Designing a minibinder against a DUF7674 family protein

The target is a DUF7674 family protein from Chitinophagaceae, or possibly one domain of it. The binding site is a mostly helical surface near its C-terminus, where hydrophobic side chains lie among charged and polar ones.

Target sequence: MLNQYEVPALIADEFPEIREPLAKLSNNGNITKVVEVFARYTEENVHDHNLHIVEKCMKLADRIYVKGNEIVKNAIENVFIFSFSTMRHLCNRVEWRIIQARIPVTLYSTYIKQVNHSED

Starting sequence of the 84-residue binder: NVSFFAGGADDELENELLIFILRLVRLIVGPDLARDIERELIRMARRGNSLEEIIERLREWVDNSEELTDDQRRFLYAFIREFD

Predicted structure:
């Protein structure tokens, strides 16, 4: 299983431009803050229409989610997947369909469950 | 891998969306319940039905399927709304 101390380097290796903010967070195992940096980076790339980067973000988030321990999984759910509603609002209808198709179904199914619970 | 729609430059996105739909339905309801609706949606795509017609058929299937649990049905309605 992937633990909270391994995640910052994994993200930084894939996305070097956020290496420095991730390094500043590394010592405490504060996985919530680490995933916040990653989610904001993904949102920025949605806003900027960098769809290849967004797809890479989704694939890495899925890998972290699937392989992560309980603390890591909870951070992906509560921060990264939770941010999908923000990403949707940054997109028009056609853009969102393109992004939807590139979200791994494990992440997307969790997002839909969040949507249903918020409507309860 | 597999192409279901024919013609034009828009085929690639529509194929990706159909694959996504089929994968999600199968994940939520399981392979046994999904089998018949998967085959029907694929047949619709091969006949040239639009993605919008395919989504509408999925909605009708969710409306009429008595074998879905309440949670599965609620999920699929939410999915259809988000996808549209």
């Amino acid at each position: 299983m992937l633990n909270q101390y391994e995640v910052p380097a994994l993200i930084a290796d894939e996305f070097p431009e956020i290496r420095e903010p991730l390094a500043k967070l590394s010592n405490n195992g504060n996985i919530t803050k680490v995933v916040e940096v990653f989610a904001r980076y993904t949102e920025e790339n949605v806003h900027d229409h960098n769809l290849h980067i967004v797809e890479k973000c989704m694939k890495l988030a899925d890998r972290i989610y699937v392989k992560g321990n309980e603390i890591v999984k909870n951070a992906i759910e509560n921060v990264f997947i939770f941010s999908f509603s923000t990403m949707r609002h940054l997109c028009n209808r056609v853009e969102w369909r393109i992004i939807q198709a590139r979200i791994p179904v494990t992440l997307y199914s969790t997002y839909i469950k969040q949507v249903n619970h918020s409507e309860d | 891998n597999v192409s279901f729609f024919a013609g034009g430059a828009d085929d690639e996105l529509e194929n990706e969306l159909l694959i996504f739909i089929l994968r999600l339905v199968r994940l939520i309801v399981g392979p046994d319940l999904a089998r018949d609706i998967e085959r029907e949606l694929i047949r619709m795509a091969r006949r040239g039905n639009s993605l919008e017609e395919i989504i509408e058929r999925l909605r009708e299937w969710v409306d009429n399927s008595e074998e879905l649990t309440d949670d599965q049905r609620r999920f699929l309605y939410a999915f259809i709304r988000e996808f549209d």

All structures and binding effects described here are computed, not measured in experiments.

The starting binder meets the target mainly through helices 1 and 4. Its Leu13, Leu17, Phe20, Leu24, Leu27, Phe75 and Phe79 pack along the target from Arg97 to Lys113, and its Glu16, Glu52, Arg74, Arg81 and Glu82 form salt bridges. Each candidate is built on, and compared with, the best design so far, called the template.

1. What does F83L+D84A do at the binder's C-terminus? The pair is predicted to be tolerated. Phe83, at the end of helix 4, only grazes target Arg97 and Gln100, while leucine there hydrogen-bonds to Arg97 through its backbone. Ala84 loses the backbone bond that Asp84 makes to target Arg93 and merely brushes Arg88 and Arg93. One bond may offset the other, and the template stays.

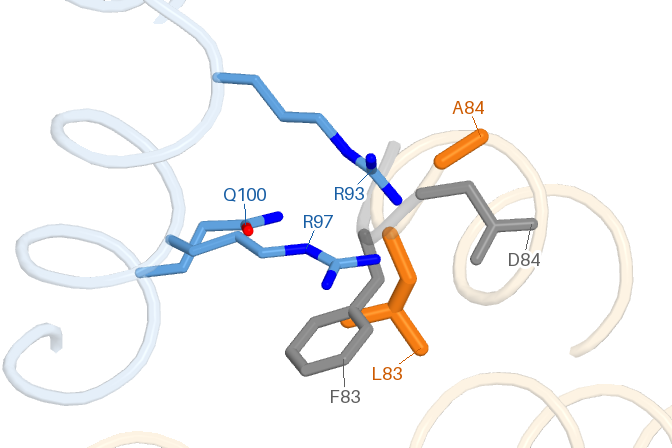
F83L+D84A near target Arg93, Arg97 and Gln100, with old side chains in gray, new ones in orange and target residues in blue, as in all close-ups. Dashes in these pictures mark polar contacts in a single prediction; the discussion ignores those that don't recur across predictions.

2. How does E82Y+D84A fare? Predicted affinity is much lower. In helix 4, Glu82 forms a salt bridge with target Arg88 and packs against Ile112. Tyrosine gives up both, although it rests on Arg88 and Val115, hydrogen-bonds to Glu119 and bonds to Gln100 through its backbone. Ala84 again loses the Arg93 bond. Since D84A is also in the previous candidate, the bulky ring is the likelier cause, though it is not tested alone.

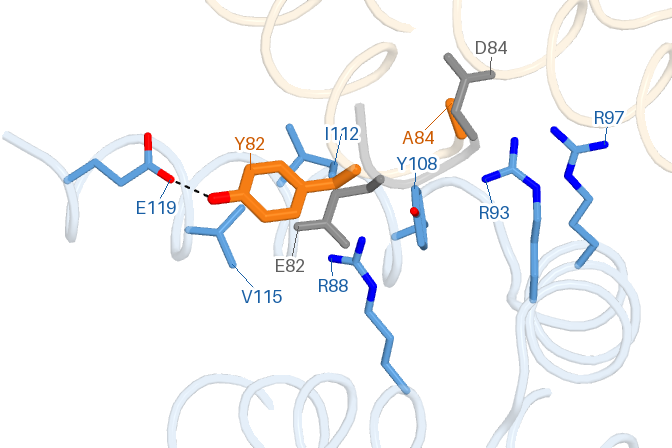
E82Y+D84A with target Arg88, Arg93, Ile112 and Glu119.

3. What follows from L27I+E52A, in helices 1 and 3? This combination is predicted to be severely damaging. Isoleucine packs on target Val105 just as Leu27 does, while alanine removes the salt bridge from Glu52 to target Arg97. The lost charge pair or the different shape of isoleucine could be responsible, and this candidate cannot separate them.

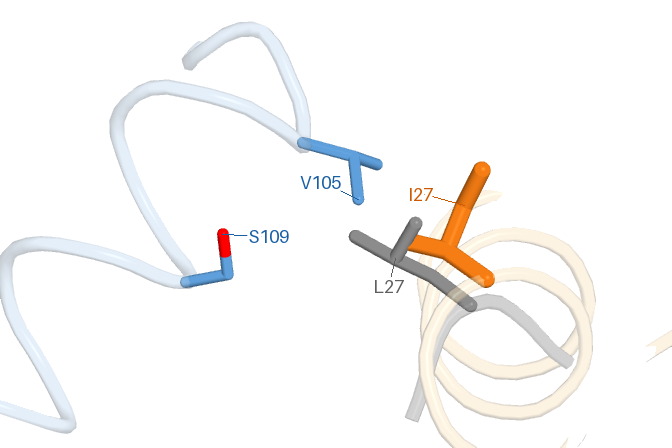
L27I beside target Val105 and Ser109.

4. What happens with L24P in helix 1? Predicted affinity is far lower. Leu24 lies against target Val105, Tyr108 and Ser109, but with proline the binder cannot be placed on the target with any confidence. Proline lacks the backbone NH needed for helical hydrogen bonding, so it probably distorts a helix that supplies much of the binding face.

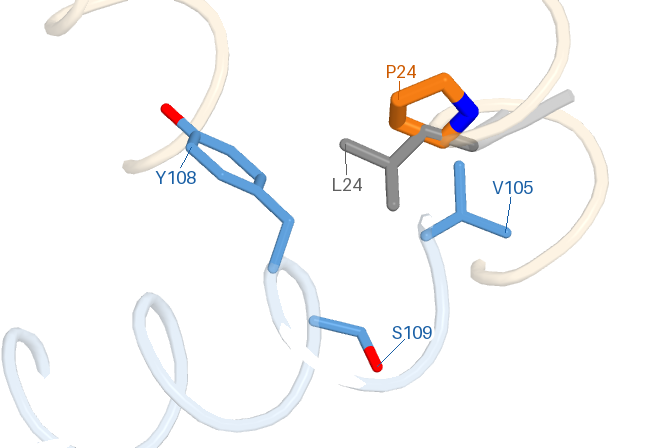
L24P laid onto the template's pose, with target Val105, Tyr108 and Ser109.

5. How does F20Y+F83M compare with the template? Its predicted affinity is lower. Phe20, in helix 1, nestles among target Gln100, Ala101, Val105 and Tyr108. Tyrosine keeps that packing, extends it to Ile103 and hydrogen-bonds to the Ile103 backbone, while Met83 gains a backbone bond to Arg97. The added contacts do not explain the decline. Burying a hydroxyl may cost more than its bond repays, but neither edit is isolated.

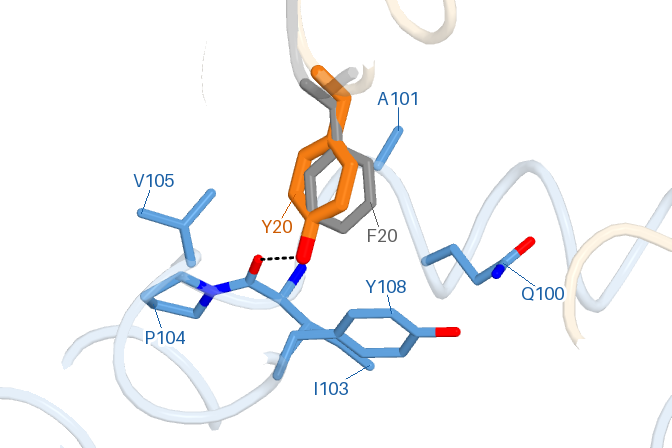
F20Y among target Gln100, Ala101, Ile103, Val105 and Tyr108.

6. What is the effect of L13Y+E82Q? Predicted affinity is about the same, so the template stays. In helix 1, Leu13 touches target Ile98, and the larger tyrosine also reaches Val94 and Arg97. Gln82 keeps the packing on target Ile112 but loses hold of Arg88, salt bridge included. Either both edits are nearly neutral or a gain hides a loss.

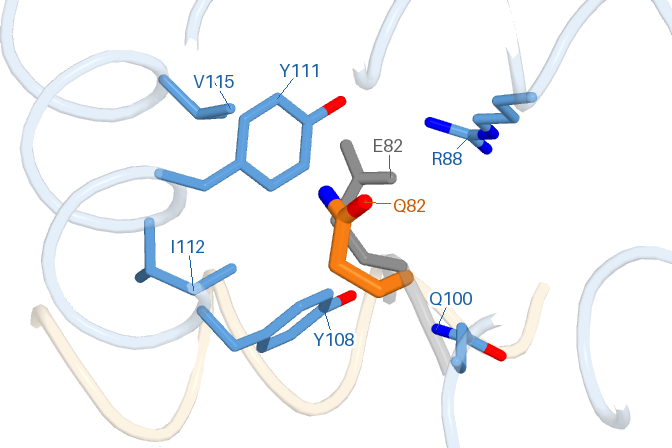
E82Q near target Arg88, Tyr108 and Ile112.

7. What about E82N alone? The edit is predicted to be tolerated, without displacing the template. Like glutamine, asparagine packs on target Ile112 and makes no salt bridge to Arg88. Elsewhere, binder Ala78 settles against target Asn116, and binder Leu24 leaves Tyr108. The negative charge at position 82 thus appears dispensable when a neutral polar side chain takes its place.

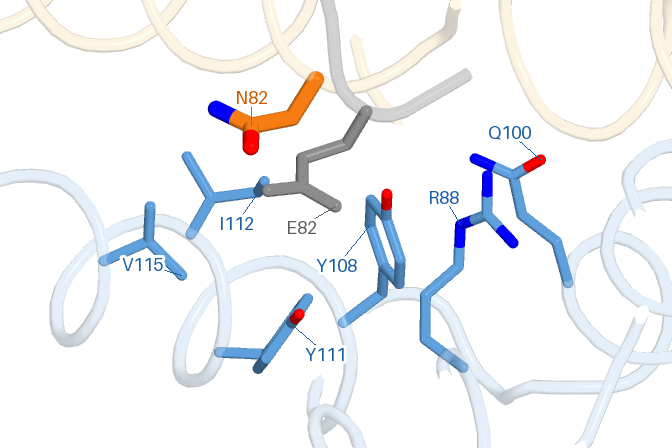
E82N near target Arg88, Tyr108 and Ile112.

8. And E82V? Here predicted affinity is lower. Valine trades the Arg88 salt bridge for packing on target Tyr111, Ile112 and Val115, with a backbone bond to Trp96. Binder Ala78, Arg81 and Phe83 gain contacts too, but Phe20 loses target Val105 and Arg74 loses its salt bridge to target Asp120. Asparagine manages without the charge, so the cause may instead be valine's nonpolar, beta-branched shape shifting helix 4.

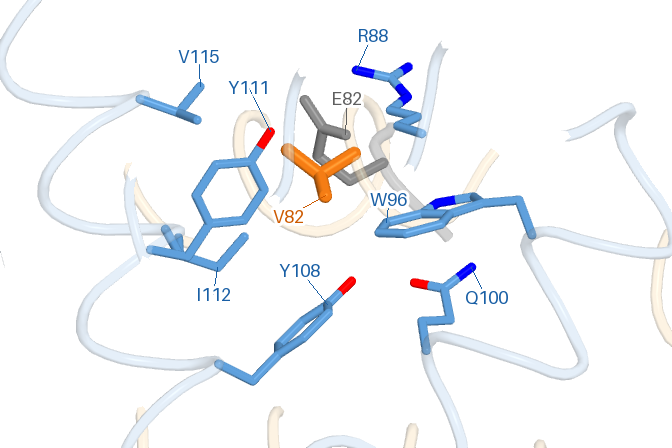
E82V with target Arg88, Trp96, Tyr111, Ile112 and Val115.

9. What does F83L do by itself? It leaves predicted affinity essentially unchanged and is not carried forward. As in the first candidate, a glancing contact with target Arg97 and Gln100 gives way to a backbone bond to Arg97. The aromatic ring seems to contribute little that leucine cannot replace.

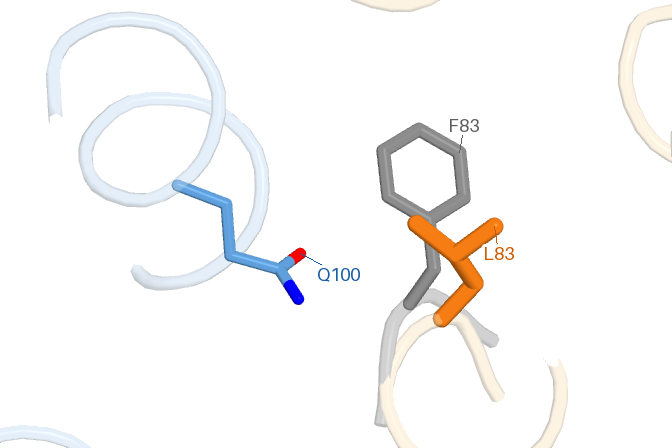
F83L beside target Gln100.

10. What comes of L24I in helix 1? The edit is predicted to be advantageous, and this candidate becomes the template. Isoleucine retains leucine's packing on target Val105 and Tyr108 but no longer touches Ser109. Binder Leu13 now reaches target Arg97, and Glu82 gains a hydrogen bond to Tyr108 and a backbone bond to Arg97. An equally hydrophobic side chain of different shape may let the binder seat better. The Glu52 salt bridge to Arg97 disappears, so that bridge is apparently not essential.

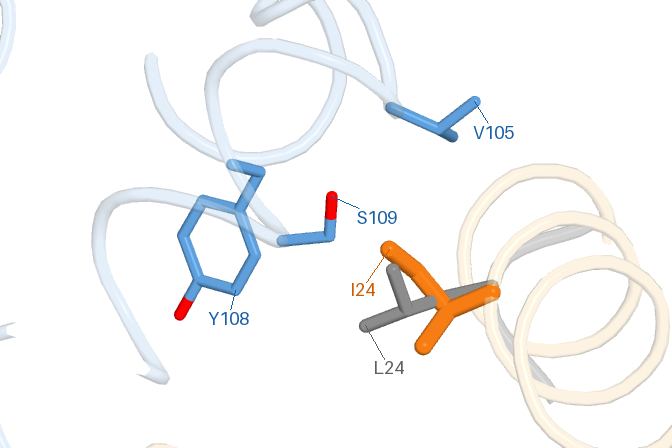
L24I against target Val105, Tyr108 and Ser109.

11. How does the new template respond to E66P? Predicted affinity hardly moves, and the edit is not kept. Position 66 lies in a binder loop, where neither glutamate nor proline makes lasting contact with the target. A loop away from the interface can plausibly accommodate proline more easily than helix 1 can.

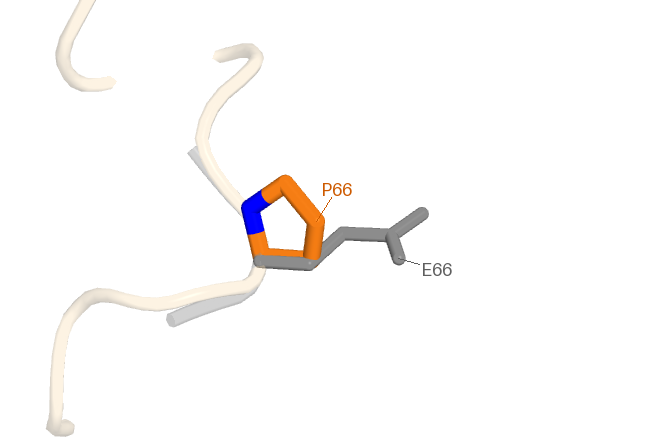
E66P, with no target residue close enough to be drawn.

12. What does A78S+F83I do in helix 4? Together the edits are predicted to be damaging. Ala78 only skims target Ile112 and Asn116, whereas serine hydrogen-bonds to Asn116. Ile83 keeps the backbone bond to target Arg97 but loses the packing that Phe83 now makes on Arg97 and Gln100. Binder Glu82 gains a backbone bond to Gln100, yet the contacts that Leu13 and Glu82 acquired with L24I vanish. Those losses may outweigh the new bonds, though neither edit can be singled out.

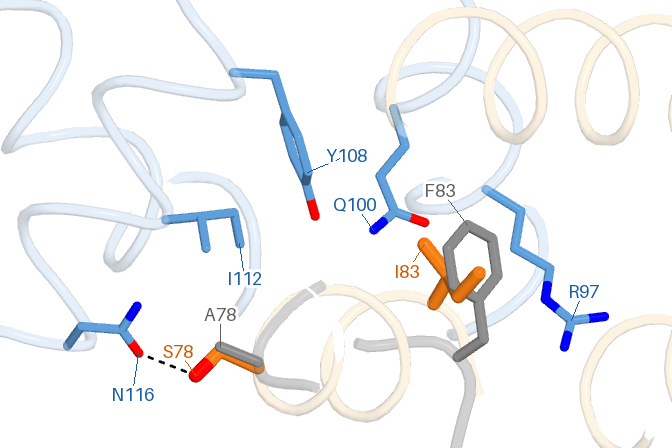
A78S+F83I with target Arg97, Gln100, Ile112 and Asn116.

13. Where does A78L+F79Y, also in helix 4, lead? It leads to a much lower predicted affinity. In the template, Ala78 sits lightly by target Ile112 and Asn116, and Phe79 packs on Tyr108. The candidate has no reliable bound arrangement, so its contacts cannot be read. Leucine may crowd the interface, or the added hydroxyl may fit poorly in a nonpolar spot.

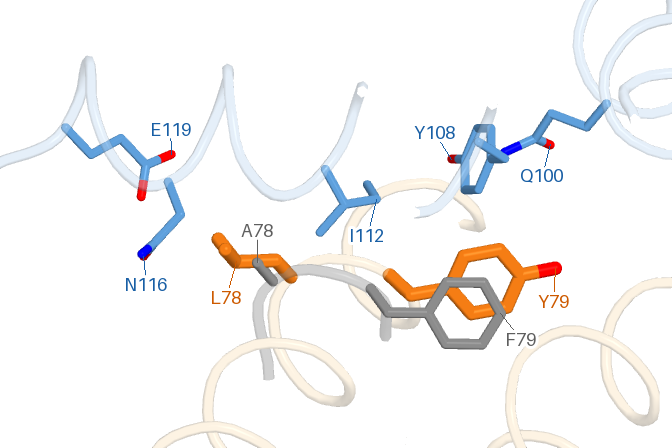
A78L+F79Y near target Tyr108, Ile112 and Asn116.

14. What is the result of F79R+E82A? These edits are predicted to be highly damaging, and the binder's placement is again uncertain. Arginine puts a positive charge where Phe79 meets target Tyr108, close to an arginine-rich surface. Alanine removes the side chain with which Glu82 engages target Arg88, Tyr108 and Ile112. Either change could contribute.

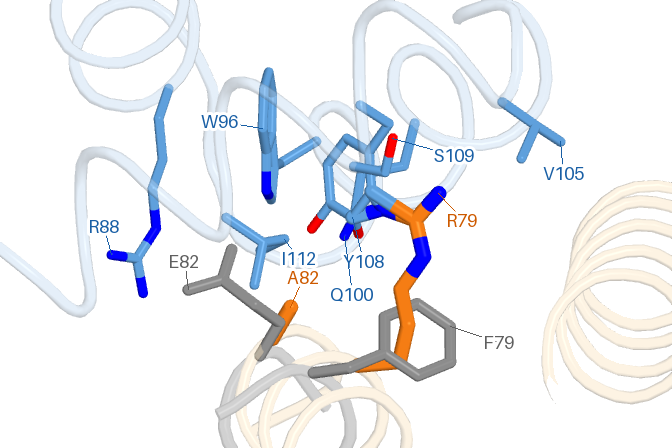
F79R+E82A near target Arg88, Tyr108 and Ile112.

15. How does E16Y+F79I turn out? Predicted affinity is far lower, with no dependable model of the complex. Tyrosine cannot reproduce the salt bridge from Glu16, in helix 1, to target Arg102. Isoleucine is hydrophobic but lacks the flat ring that Phe79 sets against target Tyr108. Every replacement of Phe79 so far accompanies a large predicted loss, which suggests that it matters, although a second edit is always present.

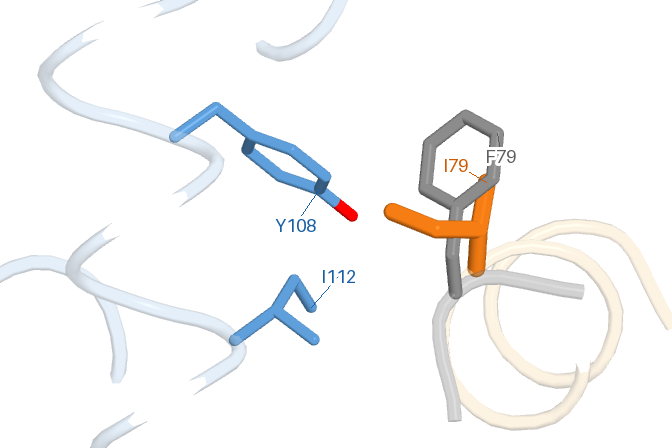
F79I beside target Tyr108 and Ile112.

16. What does D11S+L27H do in helix 1? Predicted affinity is higher, and both edits enter the template. Neither Asp11 nor Ser11 has a persistent target contact. His27 packs on target Val105 as leucine does, while binder Phe20 loses its contact with that residue. The contacts do not account for the gain. A more polar ring may suit the edge of the interface, or removing a charge may help indirectly.

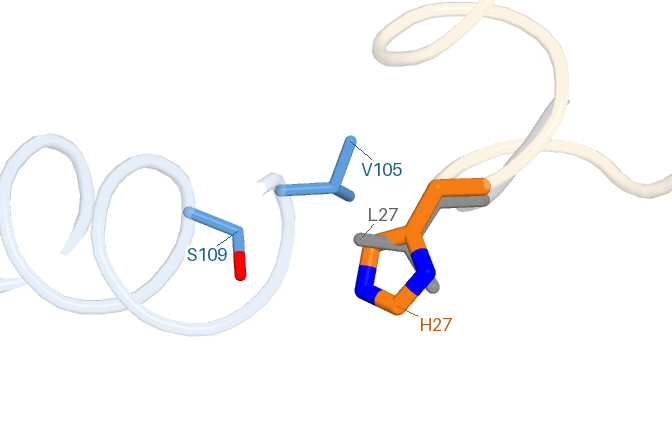
L27H beside target Val105 and Ser109.

17. How does E82R fare on this template? The charge reversal is predicted to be damaging. Arginine still packs on target Ile112 and makes a backbone bond to Gln100, and binder Phe83 gains one to Arg97. However, Glu82's bonds to target Arg88, Arg97 and Tyr108 are gone, and a positive charge now sits close to Arg88. Repulsion is a likely cause, since neutral asparagine is tolerated on the starting design.

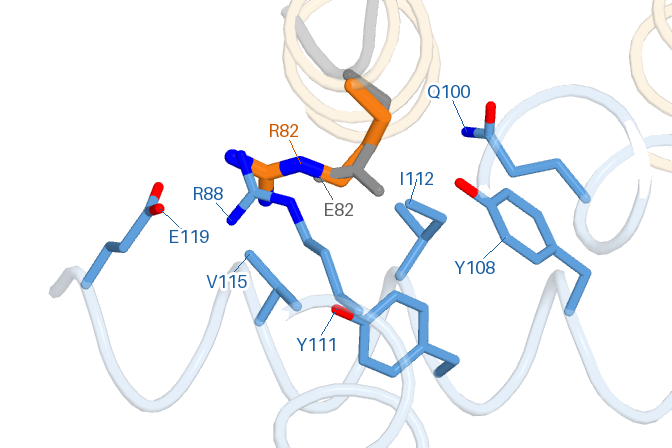
E82R near target Arg88, Gln100, Tyr108 and Ile112.

The best design overall is candidate 16, which carries D11S+L24I+L27H. Its predicted affinity is much higher than that of the starting binder, and its interface is modelled with confidence.

Final sequence: NVSFFAGGADSELENELLIFILRIVRHIVGPDLARDIERELIRMARRGNSLEEIIERLREWVDNSEELTDDQRRFLYAFIREFD

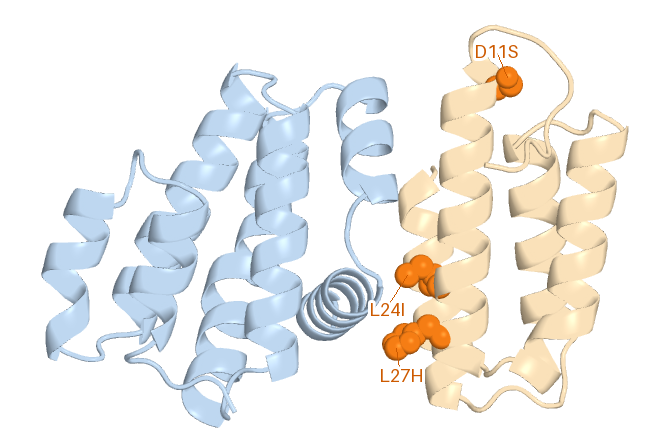
The whole final complex, with the target in pale blue, the binder in pale orange and the side chains that differ from the start as orange spheres.

Against this target, the predictions favor a hydrophobic face bordered by complementary charges. On binder helix 1, Leu13 and Leu17 cover target Arg97, Ile98 and Ala101, and Phe20 meets Gln100, Ala101 and Tyr108. Position 24 does best with isoleucine against Val105 and Tyr108, the only predicted gain traced to a single edit. Binder Arg23 and His27 also rest on Val105, with histidine supported only in combination with D11S.

On helix 4, the predictions favor keeping Phe79 against target Tyr108 and a small alanine at position 78, though both lessons come from paired edits. Position 82 suits glutamate or a neutral amide near target Arg88, and position 83 accepts phenylalanine or leucine. Binder Phe75 packs on target Ser109, Ile112 and Lys113, while binder Arg74 and Arg81 pair with target Asp120 and Glu119, but these three are never varied. Binder Glu16 retains its salt bridge to target Arg102.

The predictions argue against proline at position 24 and against valine, arginine and probably tyrosine at position 82. They also caution against judging an edit by a new hydrogen bond alone, since the candidates containing Tyr20 and Ser78 each gain one and still have lower predicted affinity.